Nanobody design against an MGMT family protein from Leptospiraceae bacterium

A single aspartate is the only acidic residue at this site on the target, an MGMT family protein from Leptospiraceae bacterium. It sits in a loop, next to an isoleucine and just ahead of a helix that mixes basic and hydrophobic side chains. The binder is a nanobody (VHH) of 122 residues. All structures and binding outcomes here come from computation, not from laboratory measurement.

Target sequence: MSADRQSLNNANDLRNRIVQCIKSIPAGRVASYGQIAKMAGHPRAARQVARVLRQSGRSENLPWHRIINSGGRISLPGRGQIDSPYARQKSLLIKEGIKFDATDRVDFKQFGVRRIRRADMSSKASRKR

Starting nanobody: QVQLQESGGGLVQAGGSLRLSCAASGNINPASIMGWYRQAPGKERELVAGINYVGLTKYADSVKGRFTISRDNAKNTVYLQMNSLKPEDTAVYYCAVKRRDLGPGGGPKTYWGQGTQVTVSS

Computed backbone of the complex, before any changes:
Amino acid sequence: MSADRQSLNNANDLRNRIVQCIKSIPAGRVASYGQIAKMAGHPRAARQVARVLRQSGRSENLPWHRIINSGGRISLPGRGQIDSPYARQKSLLIKEGIKFDATDRVDFKQFGVRRIRRADMSSKASRKR
Amino acid sequence: QVQLQESGGGLVQAGGSLRLSCAASGNINPASIMGWYRQAPGKERELVAGINYVGLTKYADSVKGRFTISRDNAKNTVYLQMNSLKPEDTAVYYCAVKRRDLGPGGGPKTYWGQGTQVTVSS
């Protein structure tokens, strides 16, 4: 078995774990890109989490709105505009009961996702295939 | 599909007030923008006011300080309080809902009410 085949299998495994971790974020909870990477077993892969959201977020109906940056802020553009990607993400989070403070931050102590259980990840991966 | 029902139009003296209401039914989501447009005879339809789910607003310059838009998310209803009315405010007022897909990059679709006449006499 060549090193190239093992690298491709590892990359597919990481992507699948990232997708399952994102799907497991419950309504009313948020996670950072780094937290998703850590839960997927690759704590340095935050950029890969962002890539998965860009490539598969819409087609896989991922709860992309539940992912915010490590500072507790929405990363999308258009803060303060009535109809922007920022406003749409904030509206979705508010509907789920998330609260933003006066500086437009979400408190991870209150709304951060708890540890995702292994059974949830396995079950969701099985259904997707 | 979204259906809109406006109410509250009518005839009022200059300086008076009216309150418009619009109840939306059907497939509304939190990303939807609700608002009011108006069209006077011989003019193009123009935005009067808009409001999103979290309460951010936008007003036409001609109505700032006189009109207030508000939204009841539980009832999917938007209101336009119109104070200090002028004859220039005479128009058909249309409720509008801009509904968006919940994913990034989704395109909007705008649904219109049938309109309610507001007439401001001097």
């Amino acid at each position: 078995m060549s090193a190239d085949r093992q690298s491709l299998n590892n990359a597919n495994d990481l992507r699948n774990r990232i997708v399952q971790c994102i799907k497991s974020i419950p309504a009313g909870r948020v996670a950072s890109y780094g937290q998703i990477a850590k839960m997927a077993g690759h704590p340095r892969a935050a950029r890969q989490v962002a890539r998965v959201l860009r490539q598969s977020g819409r087609s896989e109906n991922l709860p992309w709105h539940r992912i915010i940056n490590s500072g507790g802020r929405i990363s999308l553009p258009g803060r303060g505009q009535i109809d922007s990607p920022y406003a749409r993400q904030k509206s979705l989070l508010i509907k789920e009961g998330i609260k933003f403070d006066a500086t437009d931050r979400v408190d991870f102590k209150q709304f951060g996702v708890r540890r995702i259980r292994r059974a949830d990840m396995s079950s969701k991966a099985s259904r997707k295939r | 599909q979204v259906q809109l029902q406006e109410s509250g139009g009518g005839l009022v003296q200059a300086g008076g007030s009216l309150r418009l209401s619009c109840a939306a039914s059907g497939n509304i989501n939190p990303a939807s923008i609700m608002g009011w447009y108006r069209q006077a005879p011989g003019k193009e339809r123009e935005l009067v006011a808009g409001i999103n789910y979290v309460g951010l607003t936008k007003y036409a310059d001609s109505v700032k300080g006189r009109f207030t838009i508000s939204r009841d998310n539980a009832k999917n209803t938007v209101y336009l309080q119109m104070n200090s009315l002028k004859p220039e405010d005479t128009a058909v007022y249309y409720c509008a809902v801009k509904r968006r897909d919940l994913g990034p990059g989704g395109g909007p679709k705008t649904y219109w009410g049938q309109g309610t006449q507001v007439t401001v006499s001097s």

Numbering runs sequentially along each chain and follows no antibody scheme. In the starting model, the target loop from G80 to D83 meets the binder's I33 in CDR1, N52 and L56 in CDR2, and K98 and R100 in CDR3. The target helix, from A87 to K95, meets the binder's P30, A31, Y53 and V54, as well as R100. Each step makes one edit to the best design so far.

R100Y in CDR3, compared with the starting design, is predicted to enhance affinity for the target. The arginine forms a salt bridge with the target's D83, but it also brings its positive charge close to the target's R88. Tyrosine lies against both residues and hydrogen bonds to both. The likely lesson is that a neutral, polar ring suits this pair of opposite charges better than a side chain that attracts one and repels the other. Y100 is carried forward.

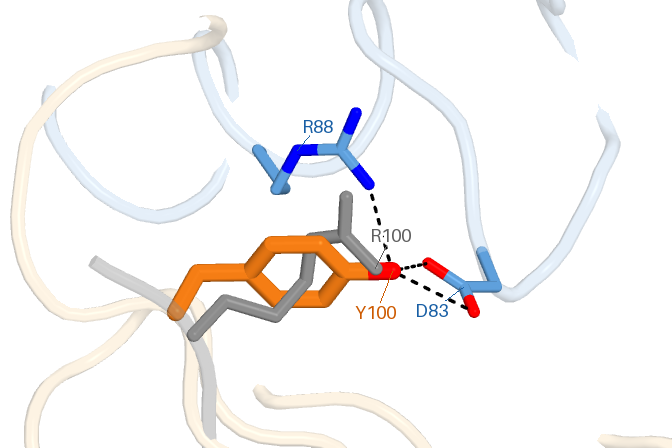
R100Y beside D83 and R88, with the old side chain in gray, the new one in orange and the target's residues in blue. Dashes in these pictures mark polar contacts in a single prediction; the text follows the consensus of the predictions, so the two can differ.

The Y53L variant, in CDR2, is judged by the model to bind far worse than the best design so far. Tyrosine rests on S91, I94 and K95 of the target helix. Leucine keeps S91 and K95 but loses I94, and the binder's P30 also loses its contact with S91. A broad ring may cover this stretch of helix in a way that a branched side chain cannot. Y53 stays.

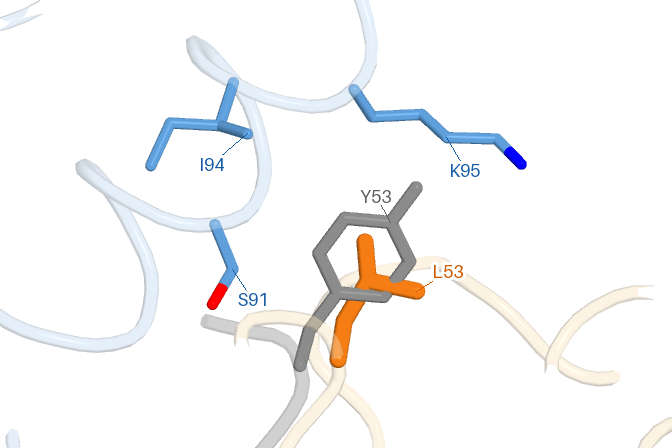
Y53L, with the target's S91, I94 and K95.

Given L56F in CDR2, the model expects diminished binding. Leucine sits against G80 in the target loop, and phenylalanine reaches Q81 as well. The contacts do not explain the loss, but they do show that touching more of the target need not help. The leucine is retained.

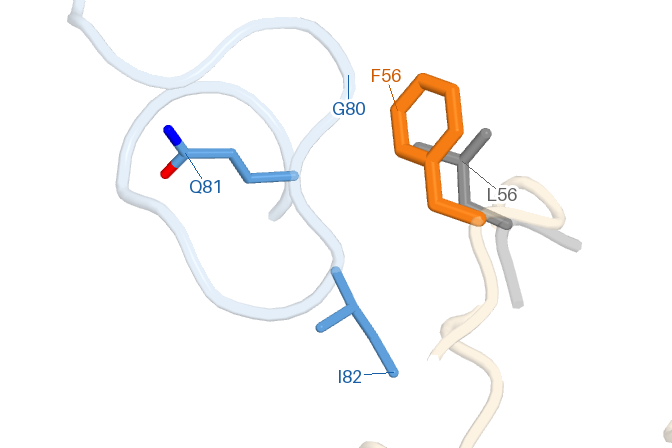
L56F, with G80, Q81 and I82 of the target.

With L102Y in CDR3, the binder is predicted to hold the target about as firmly as before. The backbone of L102 hydrogen bonds to the target's R58. Tyrosine gives up that bond and settles against the target's W64 and L92. The new hydrophobic contact may roughly repay the lost polar one, and the edit is not kept.

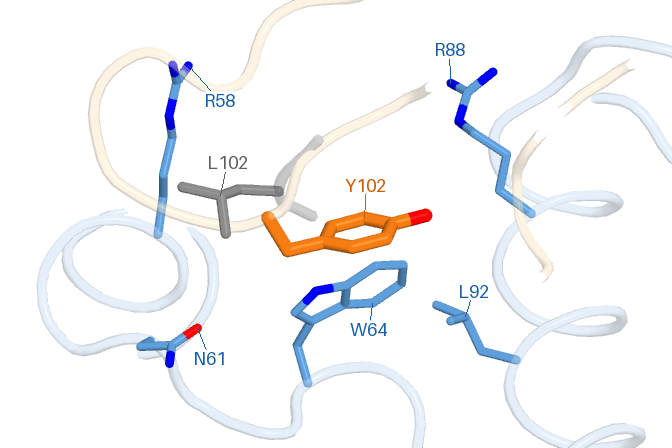
L102Y, with the target's R58, N61, W64, R88 and L92.

K98I in CDR3 likely disfavors complex formation, according to the model. Lysine makes a salt bridge with the target's D83, whereas the shorter, uncharged isoleucine finds no lasting contact. With position 100 already a tyrosine, this edit removes the remaining salt bridge to the aspartate, which plausibly accounts for the loss. K98 stays.

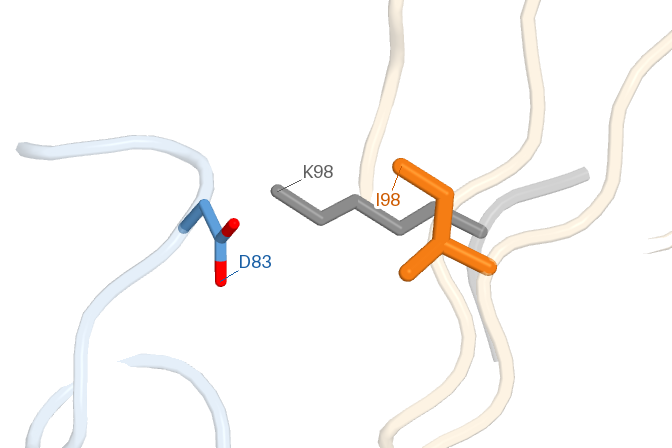
K98I, with the target's D83.

G50D in CDR2 is predicted to leave affinity about level with the best design so far. Glycine and aspartate both only graze the target's I82, although the binder's L56 gains a contact with that residue in the variant. The new carboxylate has no evident partner on the target, and the design keeps its glycine.

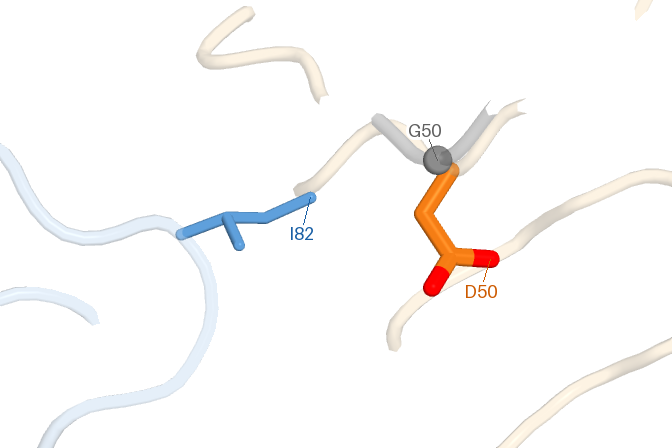
G50D, with the target's I82.

The P104K variant, in CDR3, is judged to bind better than the best design so far in the prediction. Proline has no stable contact with the target, and lysine merely brushes the target's R58. So faint a contact, between residues of like charge, does not explain the gain. Replacing proline may free the CDR3 backbone, but that is conjecture. K104 is carried forward alongside Y100.

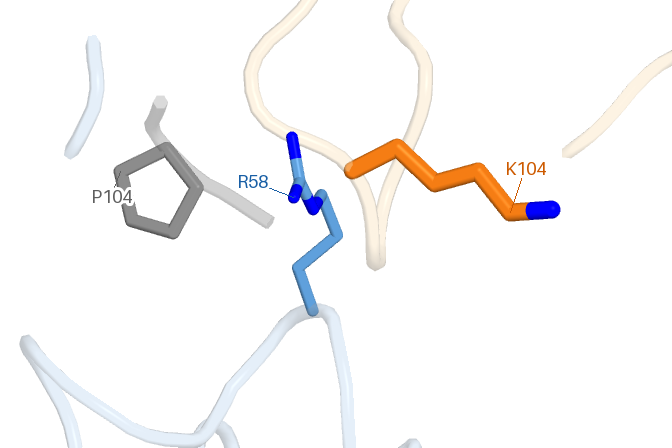
P104K near the target's R58, with the old binder laid onto the new pose.

Given G103Y, the neighboring position in CDR3, the model expects essentially unaltered binding. Glycine lies at the margin of the target's R58, while tyrosine leans on the target's N61. There is evidently room for a large side chain here, but contact with this polar loop seems to add little. The edit is dropped.

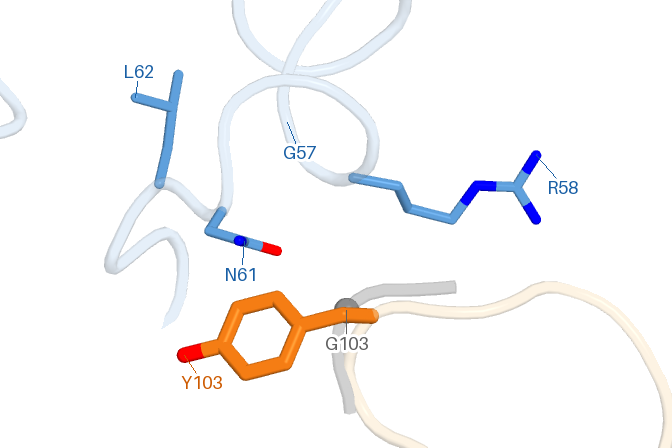
G103Y, with G57, R58, N61 and L62 of the target.

With P30K in CDR1, the binder is predicted to hold the target far less firmly. Proline nestles against S91, L92 and K95 on the target helix. With lysine the model cannot place the binder reliably, so there are no new contacts to interpret. Proline's compact ring and restricted backbone may both matter, and a positive charge near the target's K95 could add to the cost. P30 stays.

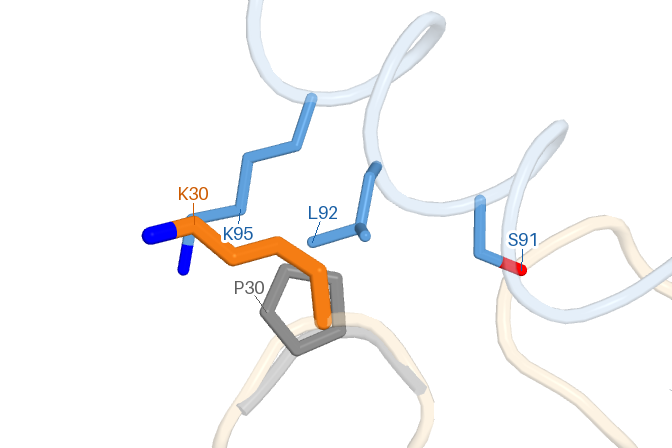
P30K, with the target's S91, L92 and K95.

Y53E in CDR2 likely disfavors complex formation, and by a large computed margin. The tyrosine's contacts with the target's S91, I94 and K95 give way to a complex whose arrangement is uncertain. Glutamate might look like a partner for K95, but the result suggests that an opposite charge is no substitute for the ring lying along the helix. The tyrosine is retained.

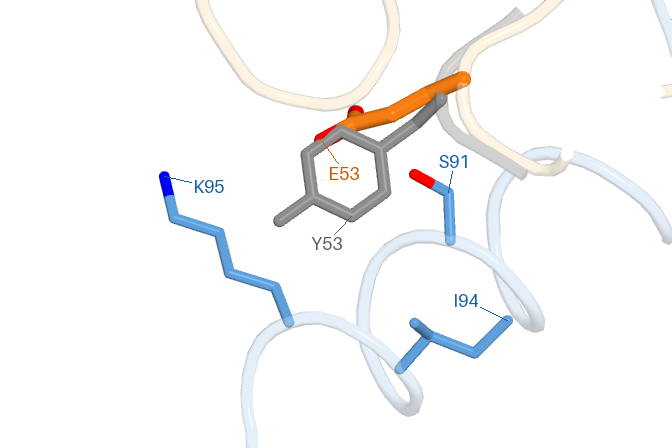
Y53E, with the target's S91, I94 and K95.

T57M in CDR2, compared with the best design so far, is predicted to roughly preserve affinity. Threonine is only marginally in touch with the target's I82, and the longer methionine does no more. The side chain probably contributes little to the interface, and the edit is not kept.

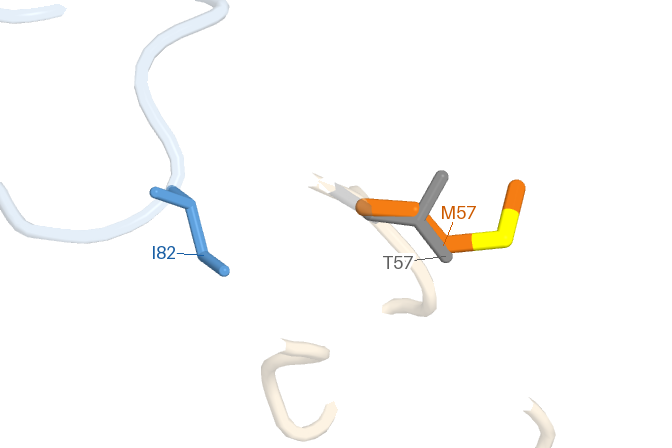
T57M, with the target's I82.

The I51Y variant, also in CDR2, receives a far worse binding prediction than the best design so far. Either side chain only skims the target's I82, and the binder's L56 even gains a contact there, so the interface does not account for the drop. This position commonly faces into a nanobody's own core, where a tyrosine could disturb the support for CDR2. I51 stays.

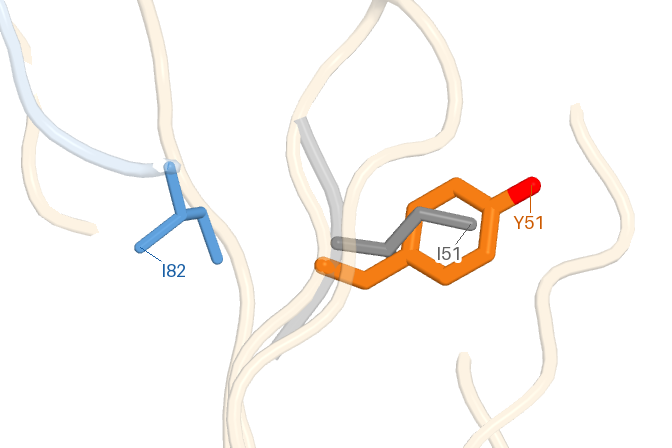
I51Y, with the target's I82.

Given Y53G, the model expects diminished binding. Without a side chain, this CDR2 position loses the target's I94 and K95 and keeps only a faint contact with S91. That fits a role for the ring in covering the helix. Yet the loss is smaller than with leucine or glutamate, so an ill-suited side chain may cost more here than none at all. The edit is discarded.

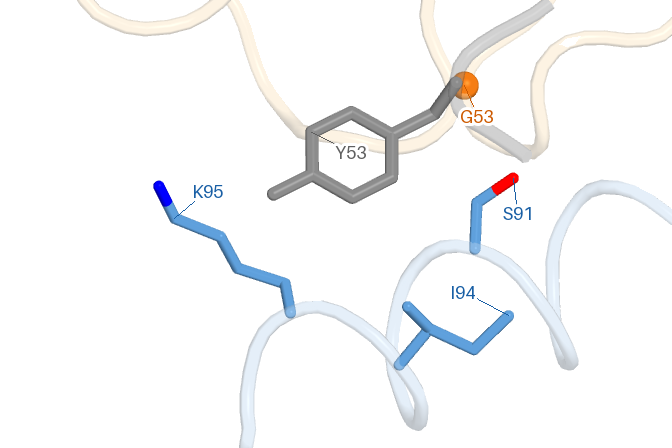
Y53G, with the target's S91, I94 and K95.

With Y53V, the binder is predicted to hold the target far less firmly. Where tyrosine spans the target's S91, I94 and K95, valine leaves the model without a dependable binding arrangement. Taken with leucine, this suggests that hydrophobic character alone is not enough and that the tyrosine's shape matters. Y53 remains.

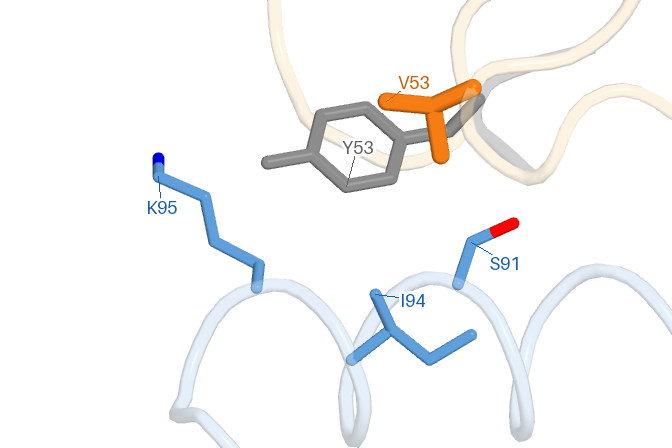
Y53V, with the target's S91, I94 and K95.

P30T in CDR1 likely disfavors complex formation, and the model makes the penalty a large one. Threonine still meets the target's S91 and K95 but loses the proline's contact with L92. Since a small neutral residue fares badly just as lysine does, charge cannot be the whole explanation. The shared cause is more probably the loss of proline's fit or its hold on the loop's shape. P30 is retained.

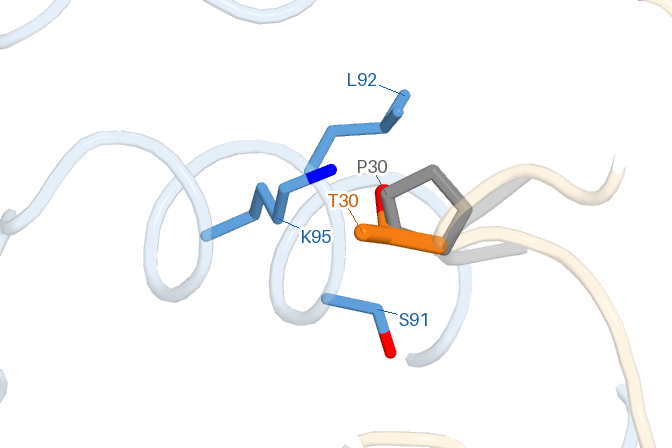
P30T, with the target's S91, L92 and K95.

G103A in CDR3 is predicted to keep affinity close to that of the best design so far. Glycine grazes the target's R58, and alanine adds equally light contacts with the target's G57 and N61. As with tyrosine, the position seems tolerant but unrewarding, and the glycine stays.

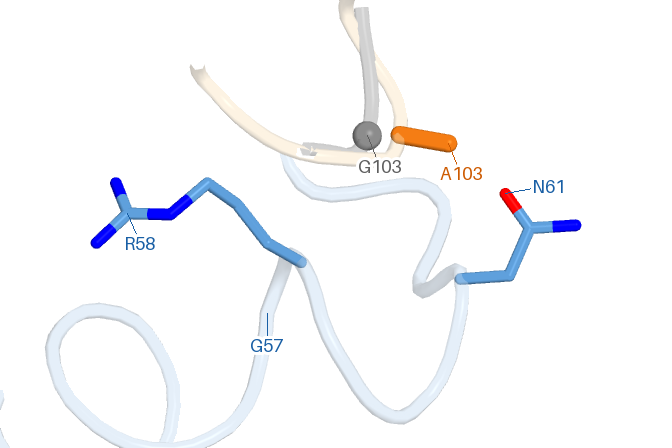
G103A, with the target's G57, R58 and N61.

The V54Y variant, in CDR2, is judged by the model to bind better than the best design so far. Valine contacts K90, S91 and I94 on the target helix. Tyrosine keeps these and extends to A87, while the binder's L56 gains contacts with the target's Q81 and I82. The ring probably covers more of the helix, and CDR2 may also sit closer to the target loop. Y54 is carried forward.

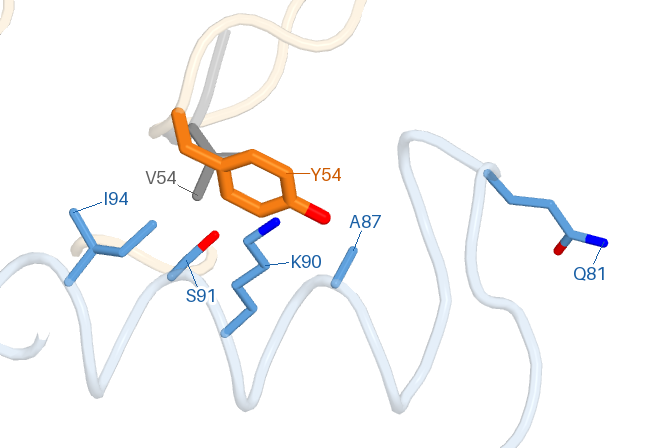
V54Y, with Q81, A87, K90, S91 and I94 of the target.

The best design overall combines R100Y, P104K and V54Y. It is predicted to bind far better than the starting nanobody, and its interface is modelled with confidence.

Final nanobody: QVQLQESGGGLVQAGGSLRLSCAASGNINPASIMGWYRQAPGKERELVAGINYYGLTKYADSVKGRFTISRDNAKNTVYLQMNSLKPEDTAVYYCAVKRYDLGKGGGPKTYWGQGTQVTVSS

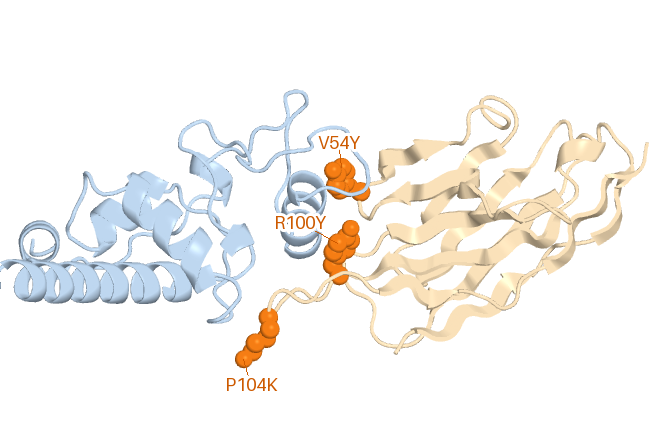
The whole final complex, with the target in pale blue, the binder in pale orange and the side chains that differ from the start as orange spheres.

Against the target helix, the predictions favor rings: proline at binder position 30, over S91, L92 and K95, and tyrosines at 53 and 54, which together cover A87, K90, S91, I94 and K95. Around the target's D83, they favor a lysine at 98 for the salt bridge and a neutral tyrosine at 100 that can hydrogen bond to both D83 and R88. Leucine is preferred to phenylalanine at 56, beside the target loop. The binder's A31 meets R88, and its I33, N52 and K58 gather around I82, with N52 hydrogen bonding to the backbone, though none of these positions is varied here. Lysine is favored over proline at 104, for reasons the contacts leave open.

The predictions argue against replacing P30 or Y53, removing the charge at 98, putting a positive charge next to the target's R88, or introducing a bulky ring at 51. The edits tried at binder positions 50, 57, 102 and 103 make little computed difference. What this target appears to reward is close cover of its helix and well-matched polar partners for its aspartate.